# Substitutions in a minibinder directed at a SnoaL-like domain protein

Target, a SnoaL-like domain protein from Thalassovita: MPHPLDQFFAAWGRDDADAQGAAQRAALSAVLSPSCTYVDPNTPAPLAGAEAVIDYVSMFSTQMPGAAARVVTIDEHHGFARATVEFINNGAVMMRGQYFAELEGGTVSRLVGFTGMGDNL

Starting binder, 71 residues: SRSAEEELEQILFAYPMAVAALLAYFYYEAKKNPGGFEEIAERFARAMGRQYERFLRRLAEFLERAERENQ

Structure prediction before any mutation:
């Protein structure tokens, strides 16, 4: 089974055949705990609940149809993970970020994202 | 360091990503409290305005640096 974070970020890339995003939403729902929270530098406050997080990713795909994300690395211990993520537009890497996550029984229960790799402060 | 073209593309990508975050947050807020849609819409409009101003500022600062570096 792919890691839950791999599945989560892979779902940010909406398939052309999934124009309405139904498969995207189902894939996200399968890897997020119902009470999952998500925050990154662009959110006005933490997104609370899996539905809010799914709406965010759906809006990402609607605003940027050629955009996607992928996990580059994951380090995990005791249900906590650190991941390097690339955000991609039409095959080109646009941004990199680091995410810290809490995992709960094979689903993601918390995500905290940061822009960049910390080397351009 | 990245090239000027790469920096510009990344600035142009970051804005719609920020817009997506605002849309998601305020869309969900509106779903939770349909009776409060006017207040939520006003907060959304202000946040969108701030994001657009931030974007323009970043772009202006980029262009100023690029011009100085070419002198």

The site combined a hydrophobic surface (target Tyr56, Phe60, Met64, Phe87, Met94 and Met95) with a loop spanning target Asp40 to Ala48. The binder lay against it through helix 1, and binder Lys31 formed a salt bridge with target Asp55. All structures and effects on binding were computed, not measured. Each variant was compared with the parent sequence, meaning the best design at that point.

## Variant 1: Glu9 to Met, Ala18 to Asn

Binder Glu9 and Ala18 only grazed target Met94 and Asn42, respectively. Replacing both was predicted to be deleterious. The variant could not be placed reliably on the target, and such slight original contacts did not explain the loss.

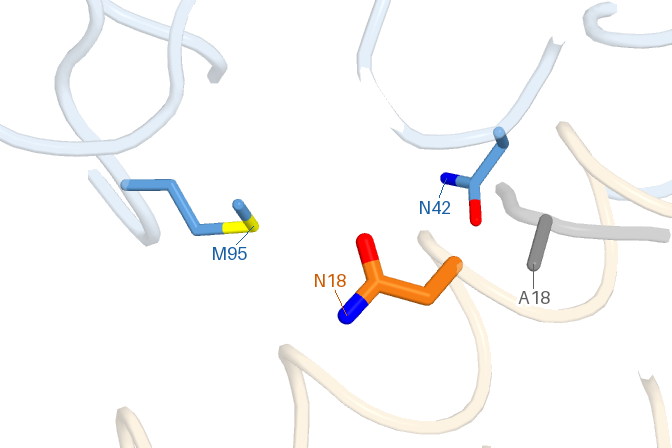
Ala18 to Asn near target Asn42 and Met95, with the old side chain in gray, the new one in orange and target residues in blue. These views use one predicted model apiece and draw its polar contacts as dashes; the text goes by what most predictions agree on, which may be fewer bonds.

## Variant 2: Leu22 to Ala, Tyr25 to Thr, Tyr28 to Trp

Binder Leu22 rested on target Pro44, Tyr25 on target Pro44, Ala45 and Leu47, and Tyr28 on target Ala52. The combination was predicted to be deleterious. No dependable binding geometry emerged. Threonine may have covered the loop less well than a broad aromatic ring, although its effect was not isolated.

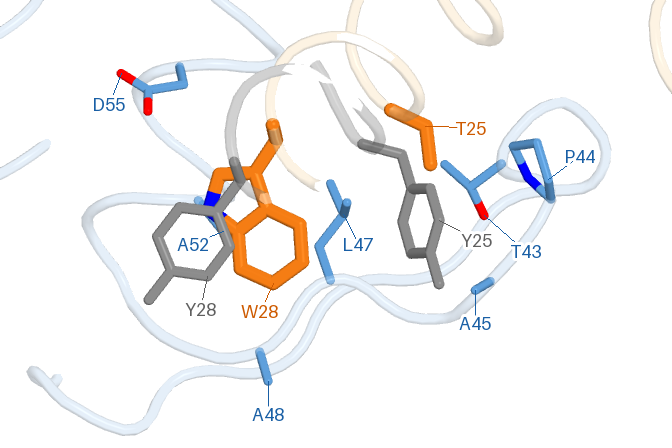
Tyr25 to Thr and Tyr28 to Trp, with target Pro44, Ala45, Leu47 and Ala52.

## Variant 3: Phe13 to Ala, Leu22 to Ala

Binder Phe13 sat among target Met64, Phe87, Asn89, Met94 and Met95, while Leu22 met target Pro44. Shortening both was predicted to be strongly deleterious. The modelled complex was uncertain, but removal of the phenyl ring from its largely hydrophobic surroundings seemed the likelier cause.

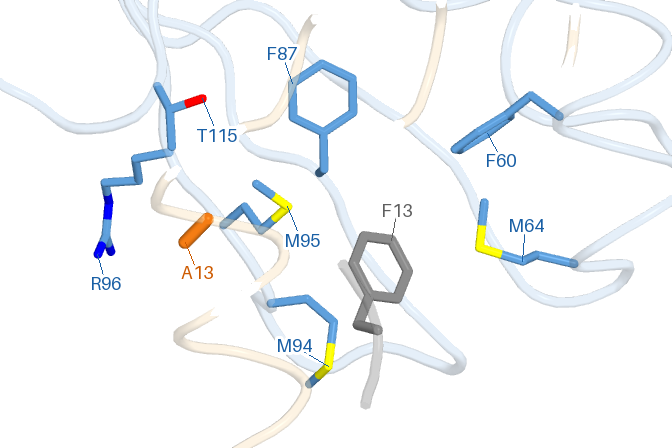
Phe13 to Ala, superimposed on the parent's pose, with target Met64, Phe87, Met94 and Met95.

## Variant 4: Ala20 to Ile, Tyr25 to Glu, Lys31 to Arg

Binder Ala20 faced target Phe60, Tyr25 covered the target loop, and Lys31 paired with target Asp55. A strongly deleterious effect was predicted. New contacts could not be assigned with confidence. Crowding by the branched isoleucine and a carboxylate against the nonpolar part of the loop were both plausible penalties.

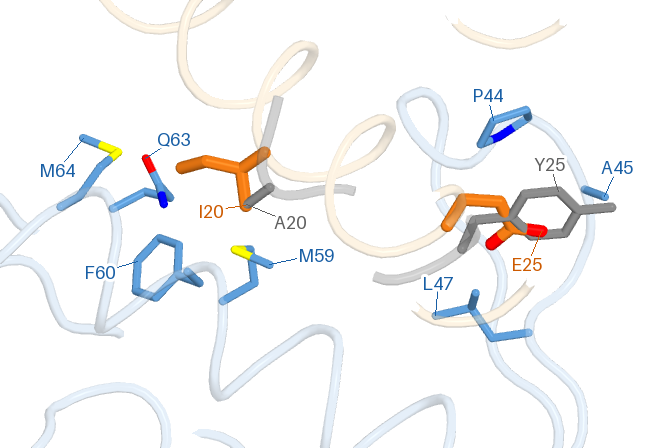
Ala20 to Ile and Tyr25 to Glu, with target Pro44, Leu47, Phe60 and Met64.

## Variant 5: Ala20 to His, Ala21 to Lys, Phe26 to Arg

Binder Ala20 contacted target Phe60, Ala21 lay against target Asn42, Thr43 and Tyr56, and Phe26 brushed target Pro44. Together the substitutions were predicted to be deleterious. The binder's position was poorly defined, possibly because burying a histidine or a charged lysine cost more in lost hydration than the site could repay.

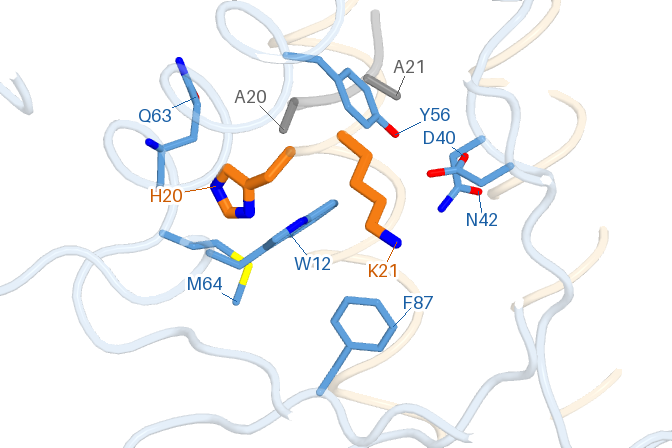
Ala21 to Lys and Ala20 to His, with target Asp40, Asn42, Tyr56 and Gln63.

## Variant 6: Phe26 to Leu, Lys31 to Asn

Binder Phe26 made marginal contact with target Pro44, and Lys31 supplied the salt bridge to target Asp55. This pair of substitutions was predicted to be deleterious. No reliable complex was obtained. Asparagine, being short and uncharged, could not have preserved the salt bridge, which may have contributed.

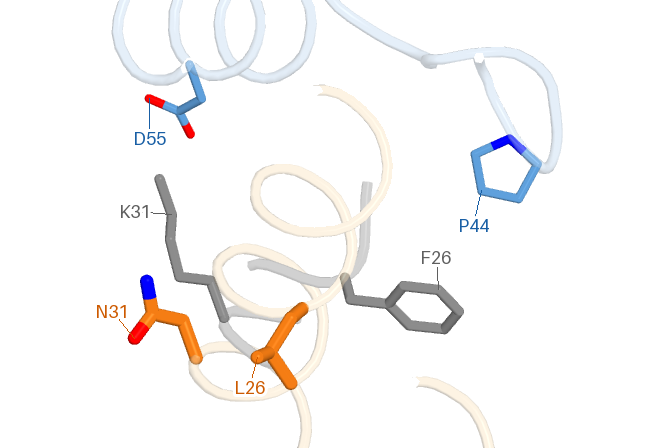
Lys31 to Asn and Phe26 to Leu, with target Pro44 and Asp55.

## Variant 7: Glu9 to Gly, Gln10 to Arg, Phe26 to Gln

Binder Gln10 leaned on target Met94, which Glu9 only skimmed, and Phe26 just reached target Pro44. The predicted effect was deleterious. With the binding mode unresolved, contacts offered no explanation, though the flexibility of glycine might have weakened helix 1.

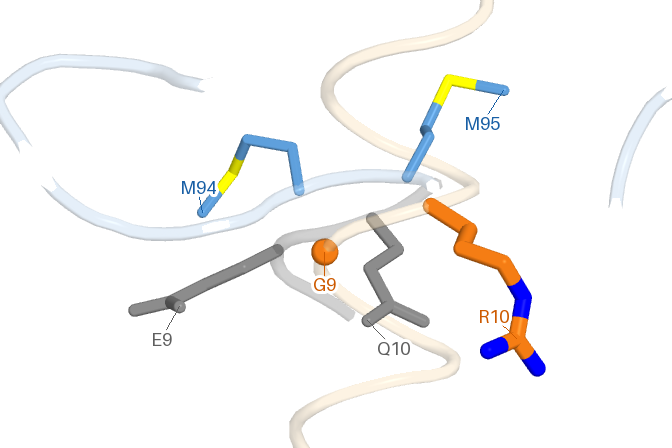
Gln10 to Arg and Glu9 to Gly, superimposed on the parent's pose, with target Met94 and Met95.

## Variant 8: Gln10 to Gly, Val19 to Ala

Binder Gln10 contacted target Met94, and Val19 lightly touched target Gln63. Trimming both was predicted to be deleterious. The resulting interface was too uncertain to read. Glycine could have cost both side-chain packing and helical stability.

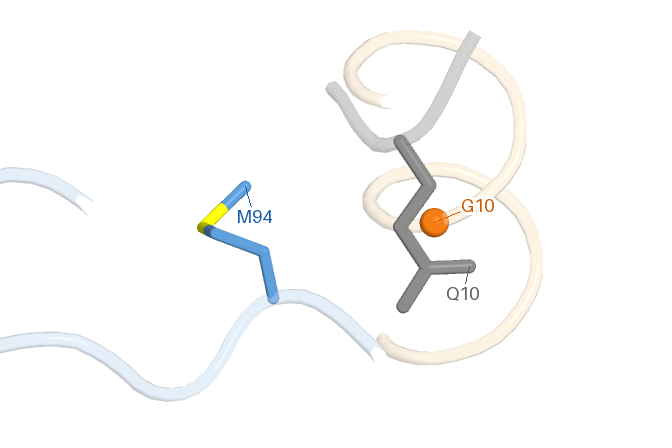
Gln10 to Gly beside target Met94.

## Variant 9: Ala24 to Leu, Tyr25 to Ser

Binder Ala24 sat against target Tyr56, and Tyr25 spanned target Pro44, Ala45 and Leu47. The variant was predicted to be strongly deleterious. It lacked a trustworthy bound model. Leucine may have been too large for a close approach to target Tyr56, serine too small to cover the loop, or both.

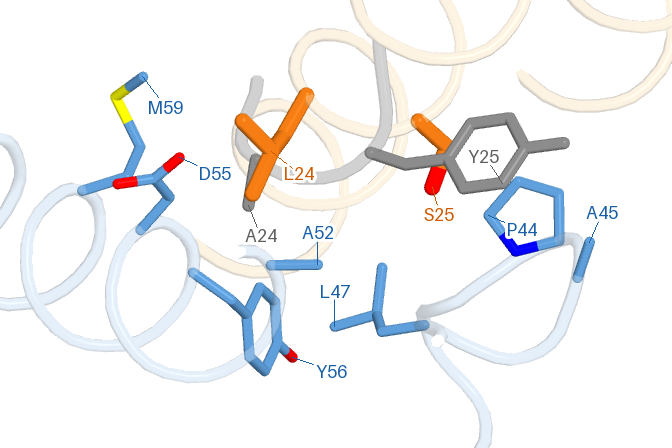
Tyr25 to Ser and Ala24 to Leu, with target Pro44, Leu47, Tyr56 and Met59.

## Variant 10: Pro16 to Arg

Binder Pro16, within helix 1, contacted target Met64. This single substitution was predicted to be strongly beneficial, and the variant became the parent sequence.

Arg16 kept the contact with target Met64 and formed no salt bridge. Binder Glu9 settled onto target Met94, while Ala20 lost target Phe60. These modest changes suggested a backbone explanation: proline lacks the amide hydrogen needed for helical hydrogen bonding, so its removal probably regularized the binding helix.

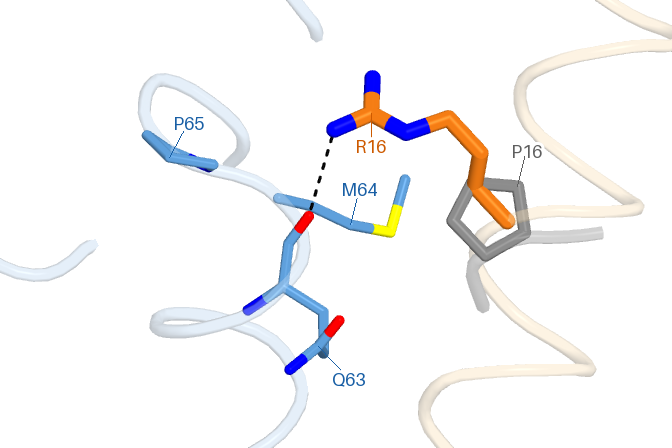
Pro16 to Arg, with target Gln63, Met64 and Pro65.

## Variant 11: Gln10 to Arg, Met17 to Phe, Leu63 to Phe

Binder Gln10 touched target Met94, and Met17 lay among target Phe60, Met64, Phe87 and Met95. Binder Leu63, in helix 2, had no persistent target contact. The set was predicted to be neutral and was not retained.

Arg10 still met target Met94, Phe17 kept its predecessor's partners except target Met64, and binder Phe63 stayed off the interface. Gains at binder Ala20 may have offset losses such as that between binder Leu23 and target Met59.

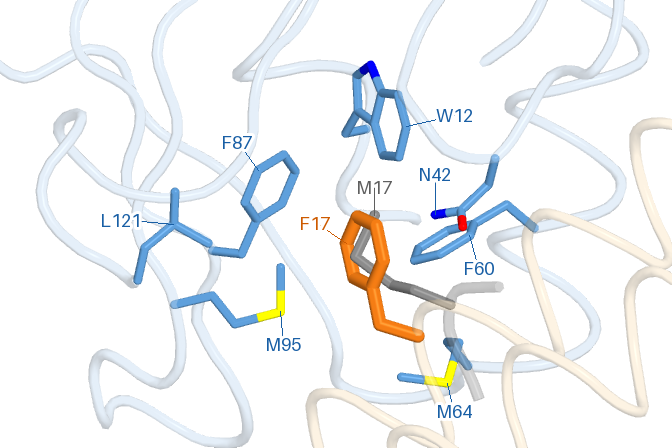
Met17 to Phe, with target Phe60, Met64, Phe87 and Met95.

## Variant 12: Ala14 to Phe, Phe55 to Val

Binder Ala14 grazed target Met95, whereas Phe55 in helix 2 made no lasting target contact. The prediction was strongly deleterious. Phe14 reached target Met117, but binder Leu23 lost target Gln63 and Ala24 lost target Met59. The added ring may have shifted helix 1, or the smaller valine may have loosened the binder's own packing.

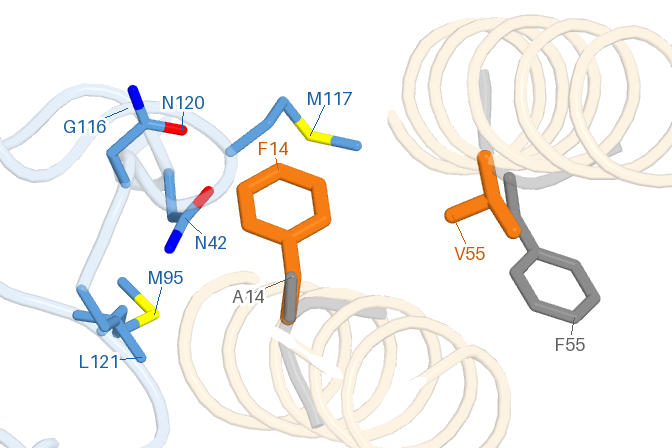
Ala14 to Phe and Phe55 to Val, with target Met95, Met117 and Leu121.

## Variant 13: Ala21 to Gln, Leu63 to Arg

Binder Ala21 contacted target Asn42 and Tyr56, and Leu63 lay outside the interface. Changing both was predicted to be strongly deleterious.

Gln21 hydrogen-bonded to target Asp40 and Asn42, yet binder Met17, Leu23 and Phe26 lost packing with target Met64, Met59 and Pro44, respectively. A charge at binder position 63 may have disturbed the fold supporting helix 1, although this variant did not separate the substitutions.

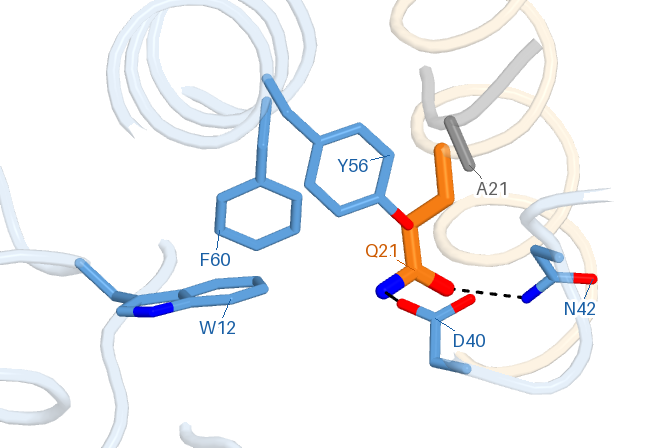
Ala21 to Gln, with target Trp12, Asp40, Asn42 and Tyr56.

## Variant 14: Ala18 to Asp, Lys31 to Arg, Phe55 to Arg

Binder Ala18 skimmed target Asn42, Lys31 paired with target Asp55, and Phe55 had no regular target partner. The combination was predicted to be deleterious.

Asp18 hydrogen-bonded to target Asn42, Arg31 preserved the salt bridge, and Arg55 brushed target Met95 and Thr115. These contacts did not account for the decline, which might have reflected desolvation of the aspartate or loss of an aromatic residue from helix 2.

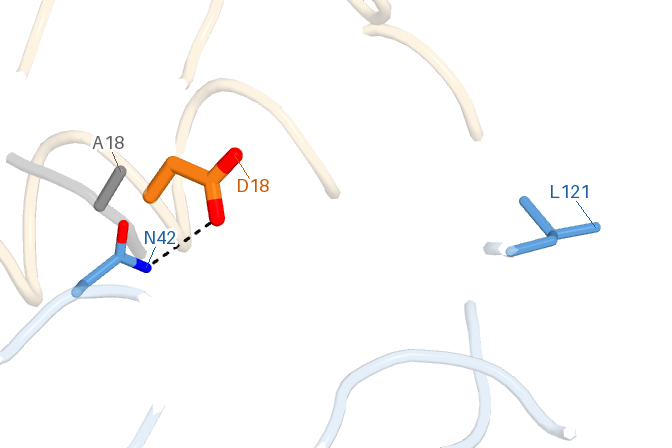
Ala18 to Asp, with target Asn42 and Leu121.

## Variant 15: Met17 to Phe, Tyr28 to Val

Binder Met17 occupied the patch formed by target Phe60, Met64, Phe87 and Met95, and Tyr28 rested on target Ala52. The pair was predicted to be beneficial, and both substitutions joined Arg16 in the parent sequence.

Phe17 contacted target Phe60, Phe87 and Met95, while Val28 fitted among target Leu47, Ala52, Asp55 and Tyr56. Binder Ala20 and Ala21 both gained target Phe60. Because Phe17 had been part of neutral variant 11, closer seating by the compact valine was a reasonable explanation, but neither substitution was tested alone.

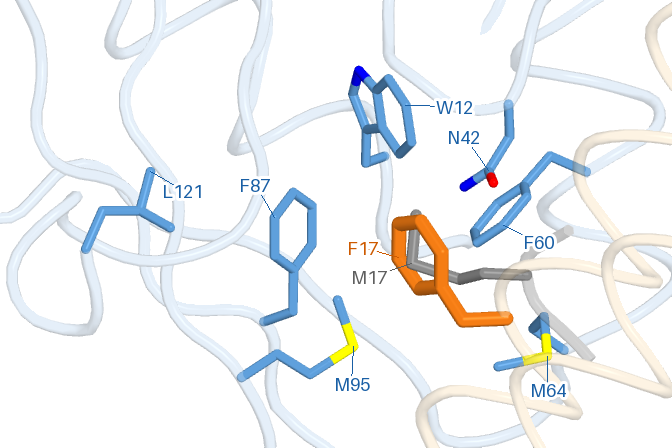
Met17 to Phe among target Trp12, Phe60, Phe87 and Met95.

## Variant 16: Ala21 to Gln

Binder Ala21 now touched target Asn42, Tyr56 and Phe60. On its own, the substitution was predicted to be neutral, leaving the parent sequence unchanged.

Gln21 retained those contacts and hydrogen-bonded to target Asp40 and Asn42, while binder Leu22 lost target Pro44. The new bonds perhaps only repaid the cost of removing water from the amide. The result also pointed to Arg63 as the liability in variant 13, although the parent sequences differed.

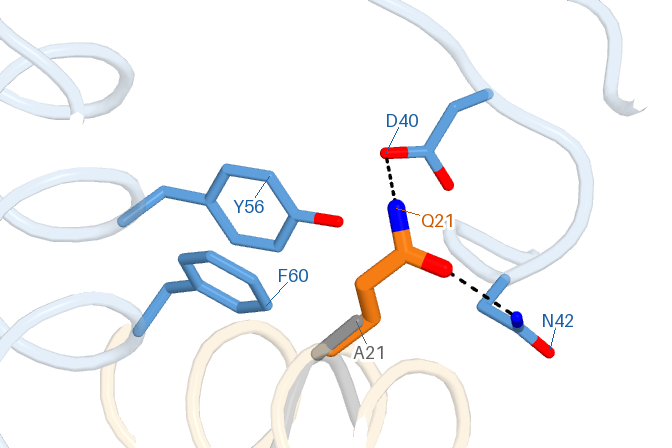
Ala21 to Gln, with target Asp40, Asn42, Tyr56 and Phe60.

## Variant 17: Glu9 to Arg, Leu22 to Ser

Binder Glu9 lay against target Met94 and Leu22 against target Pro44. A neutral effect was predicted, and neither substitution was kept. Arg9 only grazed target Met94 and Ser22 target Asn42, but the backbone of binder Ala20 gained a hydrogen bond to target Gln63. The original contacts thus appeared dispensable or readily compensated.

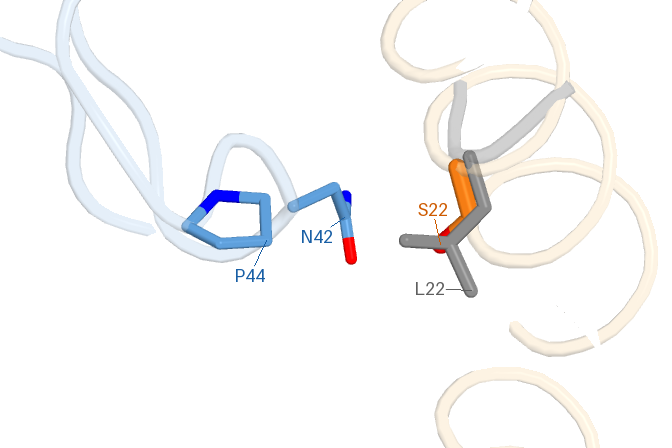
Leu22 to Ser, with target Asn42 and Pro44.

## Variant 18: Ala21 to Gln, Leu22 to Ile, Phe44 to Val

Binder Ala21 contacted target Asn42, Tyr56 and Phe60, Leu22 met target Pro44, and Phe44 in helix 2 had no sustained target contact. The substitutions were predicted to be beneficial together and were carried forward.

Gln21 again hydrogen-bonded to target Asp40 and Asn42, and Ile22 lay against target Asn42. Binder Glu29 reached target Leu47, binder Arg43 reached target Pro44, and the binder Ala20 backbone bonded to target Gln63. Since Gln21 alone had been neutral, Ile22 or Val44 may have improved the fit around the loop, with or without its help.

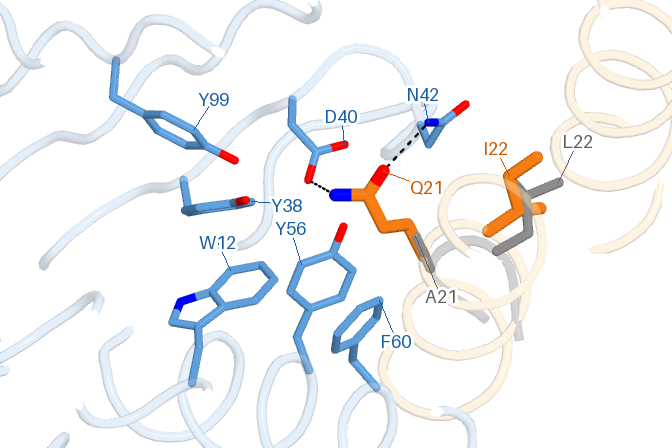
Ala21 to Gln and Leu22 to Ile, with target Asp40, Asn42, Tyr56 and Phe60.

## The resulting design and the target's preferences

Variant 18 was the best design overall and was predicted to bind far better than the starting sequence. It carried Pro16 to Arg, Met17 to Phe, Ala21 to Gln, Leu22 to Ile, Tyr28 to Val and Phe44 to Val.

Final sequence: SRSAEEELEQILFAYRFAVAQILAYFYVEAKKNPGGFEEIAERVARAMGRQYERFLRRLAEFLERAERENQ

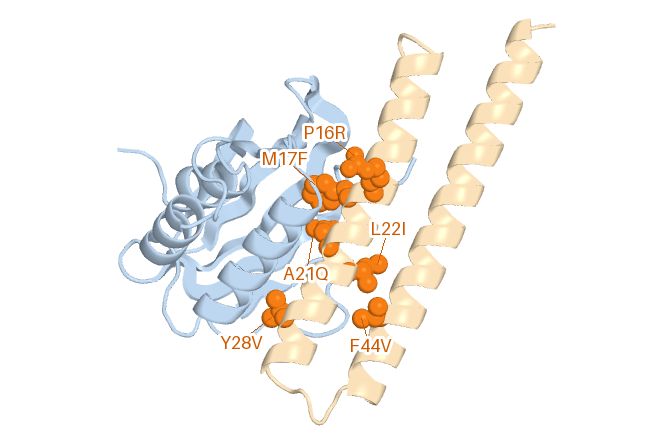
The final complex, with the target in pale blue, the binder in pale orange and side chains that differ from the start as orange spheres.

The predictions favored a binding helix without proline at position 16, with aromatic side chains at binder positions 13 and 17 against the target's methionine- and phenylalanine-rich patch. They favored alanines at binder positions 20 and 24, a broad tyrosine at 25 over the target loop, a compact hydrophobic residue at 28, and a positive charge at 31 opposite target Asp55. Glutamine at binder position 21 complemented target Asp40 and Asn42, but a predicted gain appeared only alongside Ile22 and Val44. Binder positions 9, 10 and 22 tolerated some polar replacements.

Most of these preferences, like the liabilities, were inferred from combined substitutions. The predictions disfavored variants that removed the rings at binder positions 13 or 25, added bulk at 14, 20 or 24, introduced glycine into helix 1, or replaced the hydrophobic residues at 55 or 63 in helix 2 with arginine.